# Editing a nanobody against a CheY-like receiver domain

The starting design was a 122-residue nanobody with no reliably predicted position on its target, a CheY-like response regulator receiver domain protein from Novosphingobium.

Starting design: QVQLQESGGGLVQAGGSLRLSCAASGNISSIKAMGWYRQAPGKERELVAGINKYGIKNYADSVKGRFTISRDNAKNTVYLQMNSLKPEDTAVYYCAVGLTARIGREGDYDYWGQGTQVTVSS

Target: MTATIKEPPLVLVVEDGLLVAMAIEDALLERGFGVQVATTLARAEEIITQNLPQAALLDLQLPDGHSVELARRLHEAGCRVAISSALDSGEVFESCHFAARFGKPASPDLLADWVASVTDAGMPNPACPSPGTG

None of these binders was made or tested; all structures and binding effects were predicted. At each step, a script edited the template, meaning the best design so far, in its CDR2 or CDR3 binding loops. Numbering runs sequentially along each chain and follows no antibody scheme.

## Step 1: Tyr54 to Asn and Arg102 to Tyr

Tyr54 in CDR2 became Asn and Arg102 in CDR3 became Tyr; neither had dependable contacts. The pair rendered the binder less potent in predicted binding. No clear pose emerged to explain why.

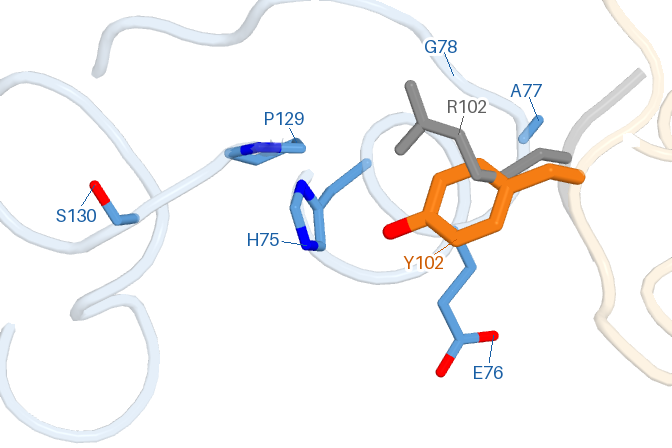
Arg102 to Tyr near target Glu76 and Ala77, with the old side chain gray, the new one orange and target residues blue. Each close-up shows one of several predicted models, with close polar atoms joined by dashes; the text goes by what most predictions agree on, which may be fewer bonds.

## Step 2: Lys57 to Tyr and Arg105 to Leu

Lys57 to Tyr in CDR2 and Arg105 to Leu in CDR3 removed positive charges from the unplaced template. According to the prediction, they made the binder worse at holding the target. The added hydrophobic surface brought no settled pose.

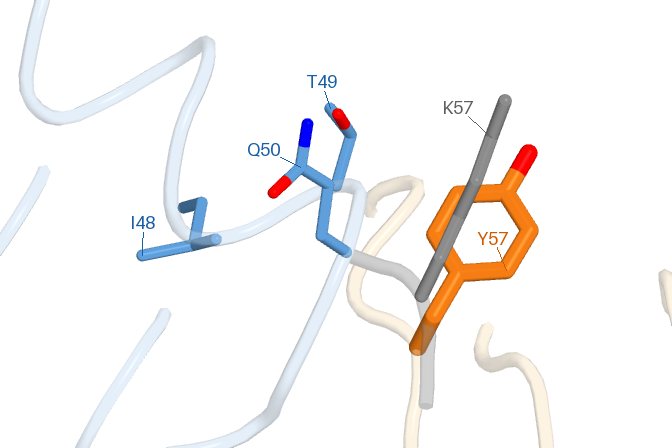
Lys57 to Tyr near target Ile48, Thr49 and Gln50.

## Step 3: Ile56 to Val and Gly104 to Lys

Ile56 in CDR2 shrank to Val, and Gly104 in CDR3 became a charged Lys. In this model, the edits appeared to leave the binder worse at binding the target. Contacts were uncertain both before and after.

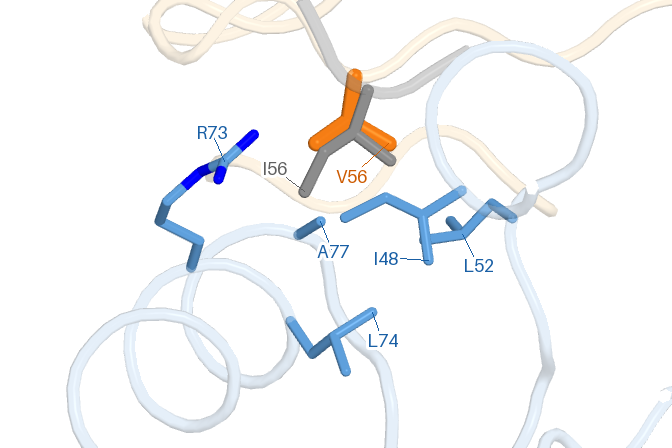
Ile56 to Val near target Ile48, Leu52 and Arg73.

## Step 4: Asn52 to Tyr and Gly55 to Ser

Asn52 to Tyr and Gly55 to Ser added bulk to CDR2. They rendered the modelled binder less potent. Its placement stayed unresolved, as did the cause.

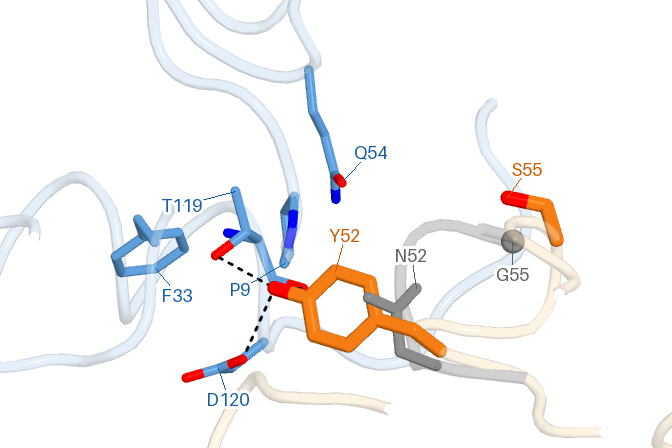
Asn52 to Tyr and Gly55 to Ser near target Pro9 and Phe33, with the old binder laid onto the new pose.

## Step 5: Ile56 to Val

Ile56 to Val returned alone, trimming a carbon from the side chain. According to the prediction, it weakened the binder's hold. The shorter residue was therefore unfavorable by itself, although no trustworthy pose showed why.

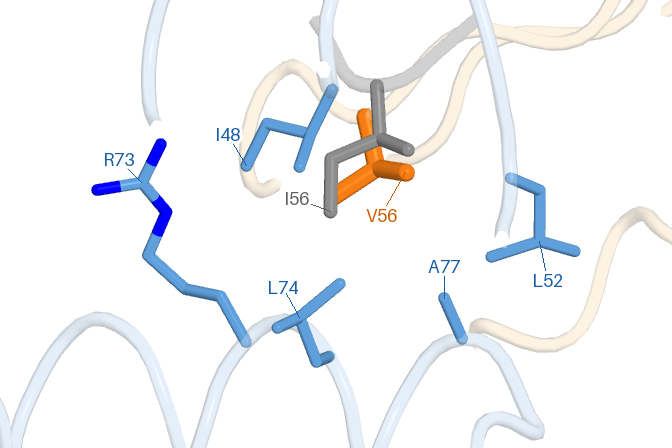
Ile56 to Val beside target Leu52, Leu74 and Ala77.

## Step 6: Asn52 to Lys and Ile56 to Tyr

Asn52 to Lys and Ile56 to Tyr put a charge and an aromatic ring into CDR2. In this model, they appeared to leave a poorer binder. There was still no defined interface to interpret.

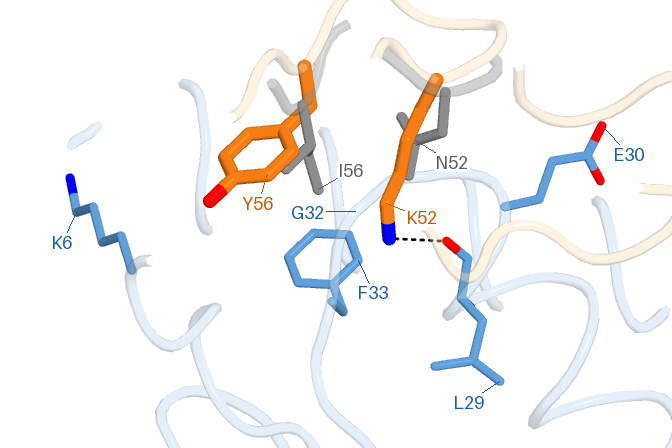
Asn52 to Lys and Ile56 to Tyr near target Glu30 and Phe33, with the old binder laid onto the new pose.

## Step 7: Asn58 to Asp

Asn58 to Asp added negative charge to CDR2 with little change in shape. It rendered the binder less potent in predicted binding. No firm pose offered a reason, and the starting design remained the template.

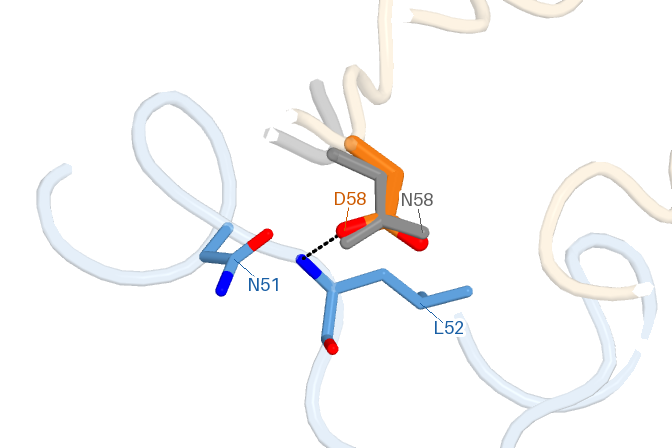
Asn58 to Asp near target Asn51 and Leu52.

## Step 8: Lys57 to Pro

Lys57, which had no established partner, became Pro. According to the prediction, this made the binder far better at holding the target, and the variant became the template.

A defined pose appeared. Pro57 rested against target Thr49 and Gln50 at the end of a helix, and its backbone hydrogen-bonded to that of target Leu52 in the following loop. Proline's ring restricts backbone rotation, so it may have held CDR2 in a shape suited to this pairing while supplying a compact packing surface.

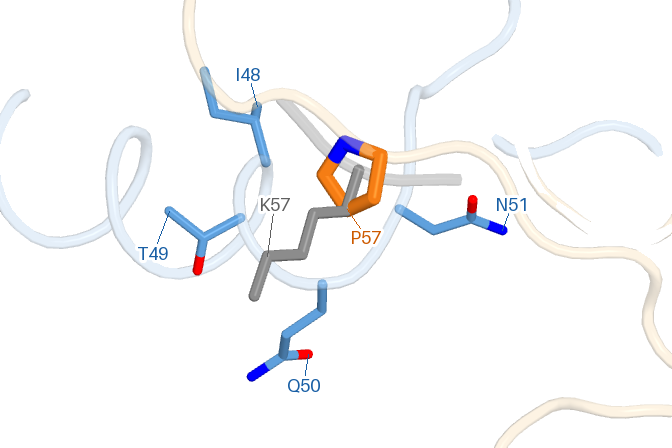
Lys57 to Pro beside target Thr49, Gln50 and Asn51.

## Step 9: Ile103 to Trp

Ile103 in CDR3, which lay against target Leu52 and shared a backbone hydrogen bond with target Ala77, became Trp. In this model, the edit appeared to leave the binder far worse at binding. The pose became uncertain, perhaps because the large indole could not fit while the backbones stayed paired.

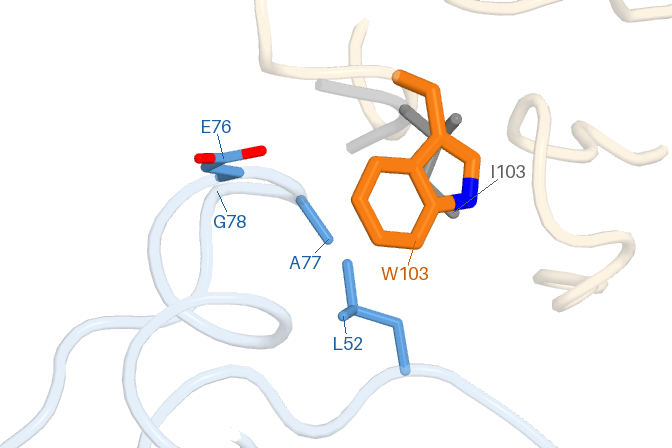
Ile103 to Trp near target Leu52 and Ala77, with the variant laid onto the earlier pose.

## Step 10: Asn52 to Asp and Pro57 to Arg

Asn52, which only grazed target Ala77, became Asp, while Pro57, seated on target Thr49 and Gln50, became Arg. The pair rendered the modelled binder far less potent, with no dependable pose. Losing the proline was a plausible cause, though its effect was not separated from that of Asp52.

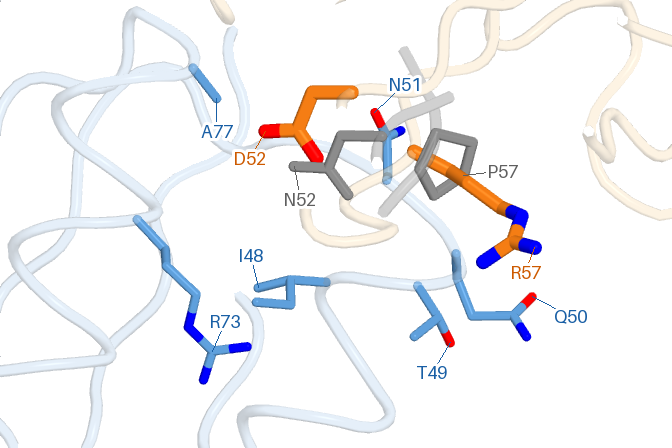
Asn52 to Asp and Pro57 to Arg near target Thr49, Gln50 and Ala77.

## Step 11: Gly104 to Gln and Arg105 to Asn

Gly104, in faint contact with target Ala77, became Gln, and Arg105, which had no consistent partner, became Asn. According to the prediction, the binder held the target better, and both edits entered the template.

Gln104 packed against target Leu52 and Gly78 and hydrogen-bonded to the Gly78 backbone. Pro57 also reached target Asn51, while Asn105 found no lasting contact. Glutamine probably suited this loop by combining reach with a polar tip, but removing the arginine may also have contributed.

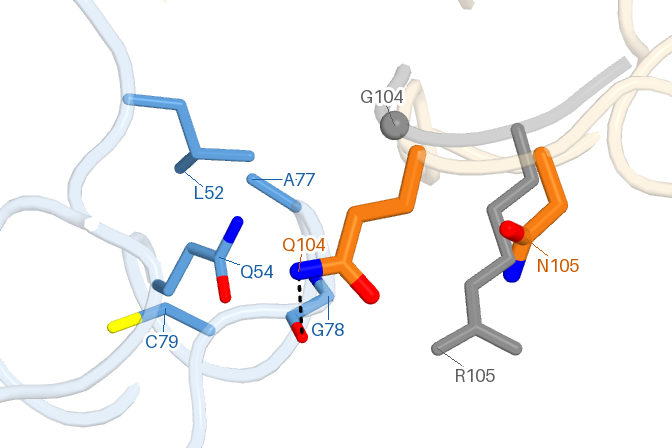
Gly104 to Gln and Arg105 to Asn near target Leu52, Ala77 and Gly78.

## Step 12: Pro57 to Leu

Pro57, now touching target Thr49, Gln50 and Asn51, became Leu. In this model, the edit appeared to leave the binder far worse at binding the target.

Leu57 kept the packing with target Thr49 and the backbone bond to Leu52, but lost Gln50 and Asn51. The binder's Tyr59 also lost its backbone hydrogen bond to Asn51. New contacts from Ile56 to target Ala77 and from Gln104 to the target Pro53 backbone did not compensate. This suggested that proline's shape mattered more than its hydrophobicity.

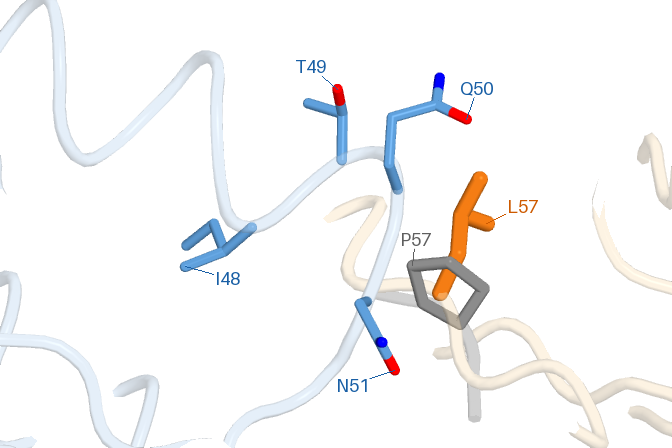
Pro57 to Leu beside target Thr49, Gln50 and Asn51.

## Step 13: Ile56 to Arg and Pro57 to Thr

Ile56, nestled against target Ile48 and Leu52, became Arg, and Pro57, at the helix end, became Thr. Together they rendered the binder far less potent in predicted binding, and it could no longer be placed reliably. A charge on a hydrophobic patch, a looser backbone, or both could have been responsible.

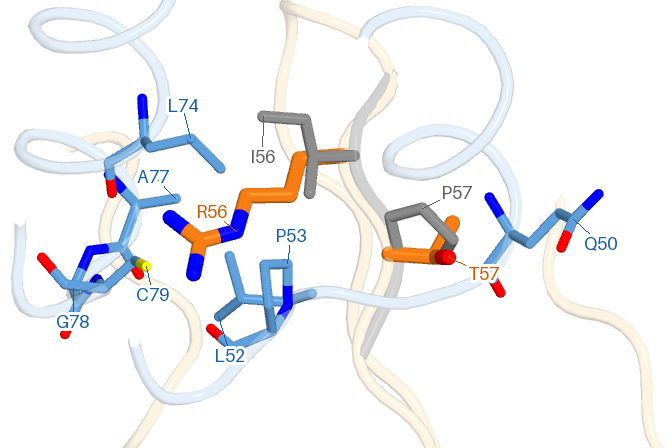
Ile56 to Arg and Pro57 to Thr near target Gln50 and Leu52, with the variant laid onto the earlier pose.

## Step 14: Asn58 to Leu

Asn58, which leaned on target Leu52, became Leu. According to the prediction, this made the binder worse at holding the target.

Leu58 kept that contact, but Pro57 lost target Asn51, and Ile103 and Gln104 lost their hydrogen bonds to target Ala77 and Gly78. The edit may have shifted the binder enough to disturb both loops.

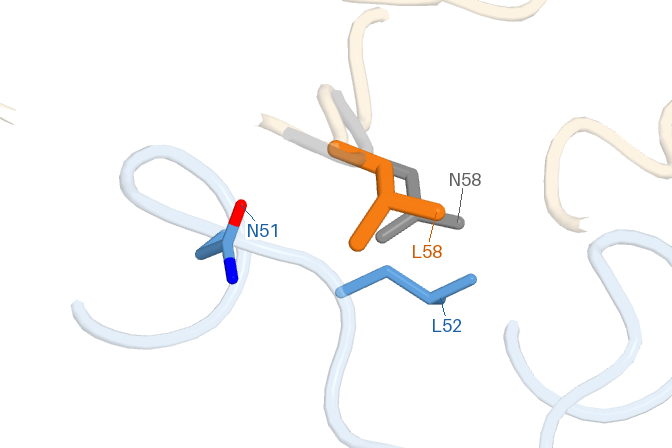
Asn58 to Leu beside target Asn51 and Leu52.

## Step 15: Tyr54 to Asp and Tyr59 to Arg

In CDR2, Tyr54 became Asp and Tyr59 became Arg. Tyr54 had hydrogen-bonded to target Arg72 and Glu76 and lain against Arg73 and Glu76; the Tyr59 backbone had bonded to target Asn51. In this model, the pair appeared to leave the binder better at binding, and both edits were carried forward.

Arg59 kept the Asn51 bond and added a hydrogen bond to the target Gln50 backbone. Asn58 gained a bond to target Asn51, which Pro57 stopped touching. Asp54 met the positive target Arg73 but also lay near the negative Glu76. The new hydrogen bonds may have outweighed that repulsion and the lost tyrosine contacts, though neither edit was tried alone.

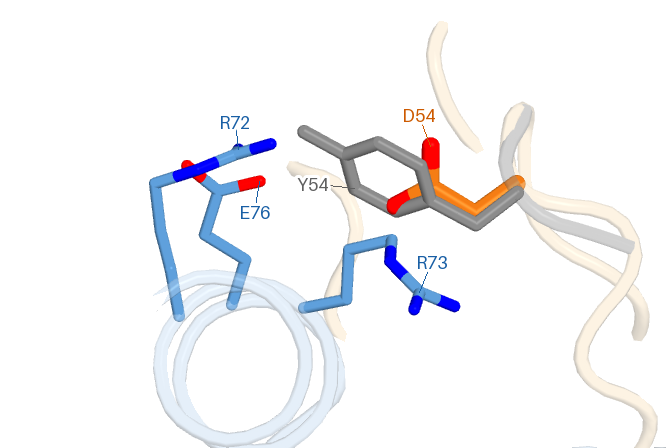
Tyr54 to Asp near target Arg72, Arg73 and Glu76.

## Step 16: Gln104 to Glu

Gln104, which touched target Leu52 and bonded to the Gly78 backbone, became Glu. This rendered the modelled binder far less potent and left its pose unresolved. Glutamate is similar in size, but charged and unable to donate a side-chain hydrogen bond, so it was probably a poor partner for the loop's backbone carbonyls.

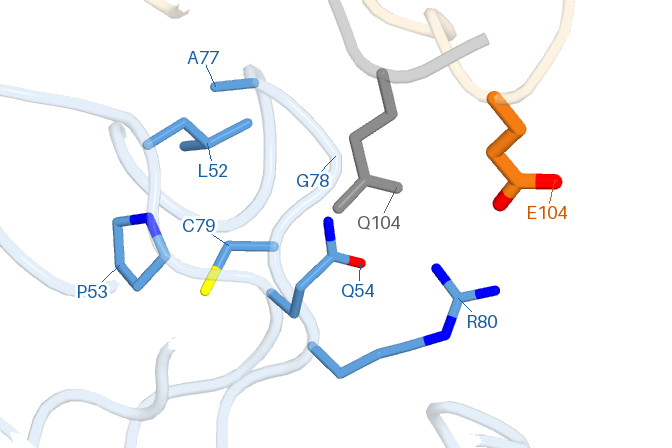
Gln104 to Glu near target Leu52 and Gly78, with the variant laid onto the earlier pose.

## Step 17: Asp54 to Ser and Pro57 to Val

Asp54, beside target Arg73 and Glu76, became Ser, and Pro57, on target Thr49, became Val. According to the prediction, the edits made the binder worse at holding the target.

Ser54 touched target Arg73 and bonded to it through the backbone. Val57 added packing with target Gln50 and a backbone bond to Ile48. Ile56 and Gln104 gained contacts too, but Asn58 lost its bond to target Asn51. The contacts did not readily explain the decline; lost proline rigidity was one possibility.

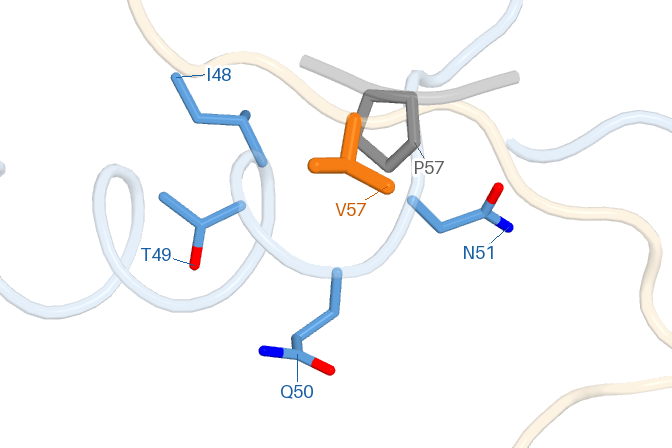
Pro57 to Val beside target Ile48, Thr49 and Gln50.

## Step 18: Ala101 to Trp and Gln104 to Leu

In CDR3, Ala101, against target Glu76, became Trp, and Gln104, bonded to target Gly78, became Leu. In this model, the pair appeared to leave a far poorer binder.

Trp101 still touched Glu76, while Leu104 met target Leu52, Gln54 and Gly78 without the hydrogen bond. Asp54 and Asn58 lost their packing against target Arg73 and Leu52, respectively. Either the added bulk or the missing amide could have unsettled the fit.

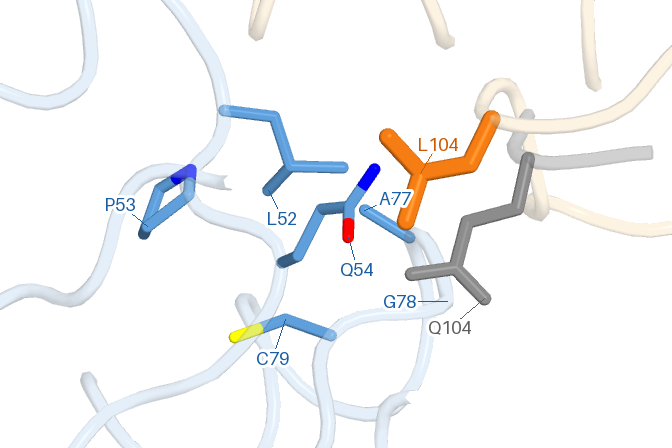
Gln104 to Leu near target Leu52, Gln54 and Gly78.

## The final design and what the target wants

The best design came from step 15 and carried Tyr54 to Asp, Lys57 to Pro, Tyr59 to Arg, Gly104 to Gln and Arg105 to Asn. It was predicted to bind far better than the start, through a confidently modelled interface.

Final design: QVQLQESGGGLVQAGGSLRLSCAASGNISSIKAMGWYRQAPGKERELVAGINKDGIPNRADSVKGRFTISRDNAKNTVYLQMNSLKPEDTAVYYCAVGLTARIQNEGDYDYWGQGTQVTVSS

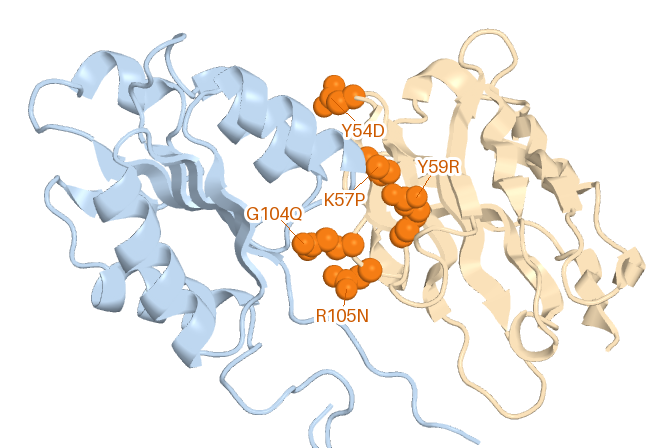
The final complex, with the target pale blue, the binder pale orange and side chains that differ from the start as orange spheres.

The predictions favored a binder that paired its backbone with the ends of two target helices: CDR2 at Leu52, just past one helix, and CDR3 at Glu76 and Ala77, through Arg102 and Ile103. Proline at binder position 57 gave the largest gain, and every variant that replaced it fared worse. Isoleucines at 56 and 103 supplied moderately sized hydrophobic surfaces around target Leu52.

Around that core, the predictions favored side chains able to donate hydrogen bonds: Asn58 toward target Asn51, Arg59 toward the Gln50 backbone, and Gln104 toward the Gly78 backbone. Framework Lys64 also touched target Asn51. Asp54 and framework Asp61 lay near like charges, target Glu76 and Glu7, so they may have been merely tolerated.

The models argued against losing Pro57 and against Leu at 58, Trp at 103 or Glu at 104. Arg at 56, Trp at 101 and Leu at 104 were also suspect, though tried only in paired edits. Overall, a constrained backbone and well-placed polar groups were predicted to serve better than extra hydrophobic bulk.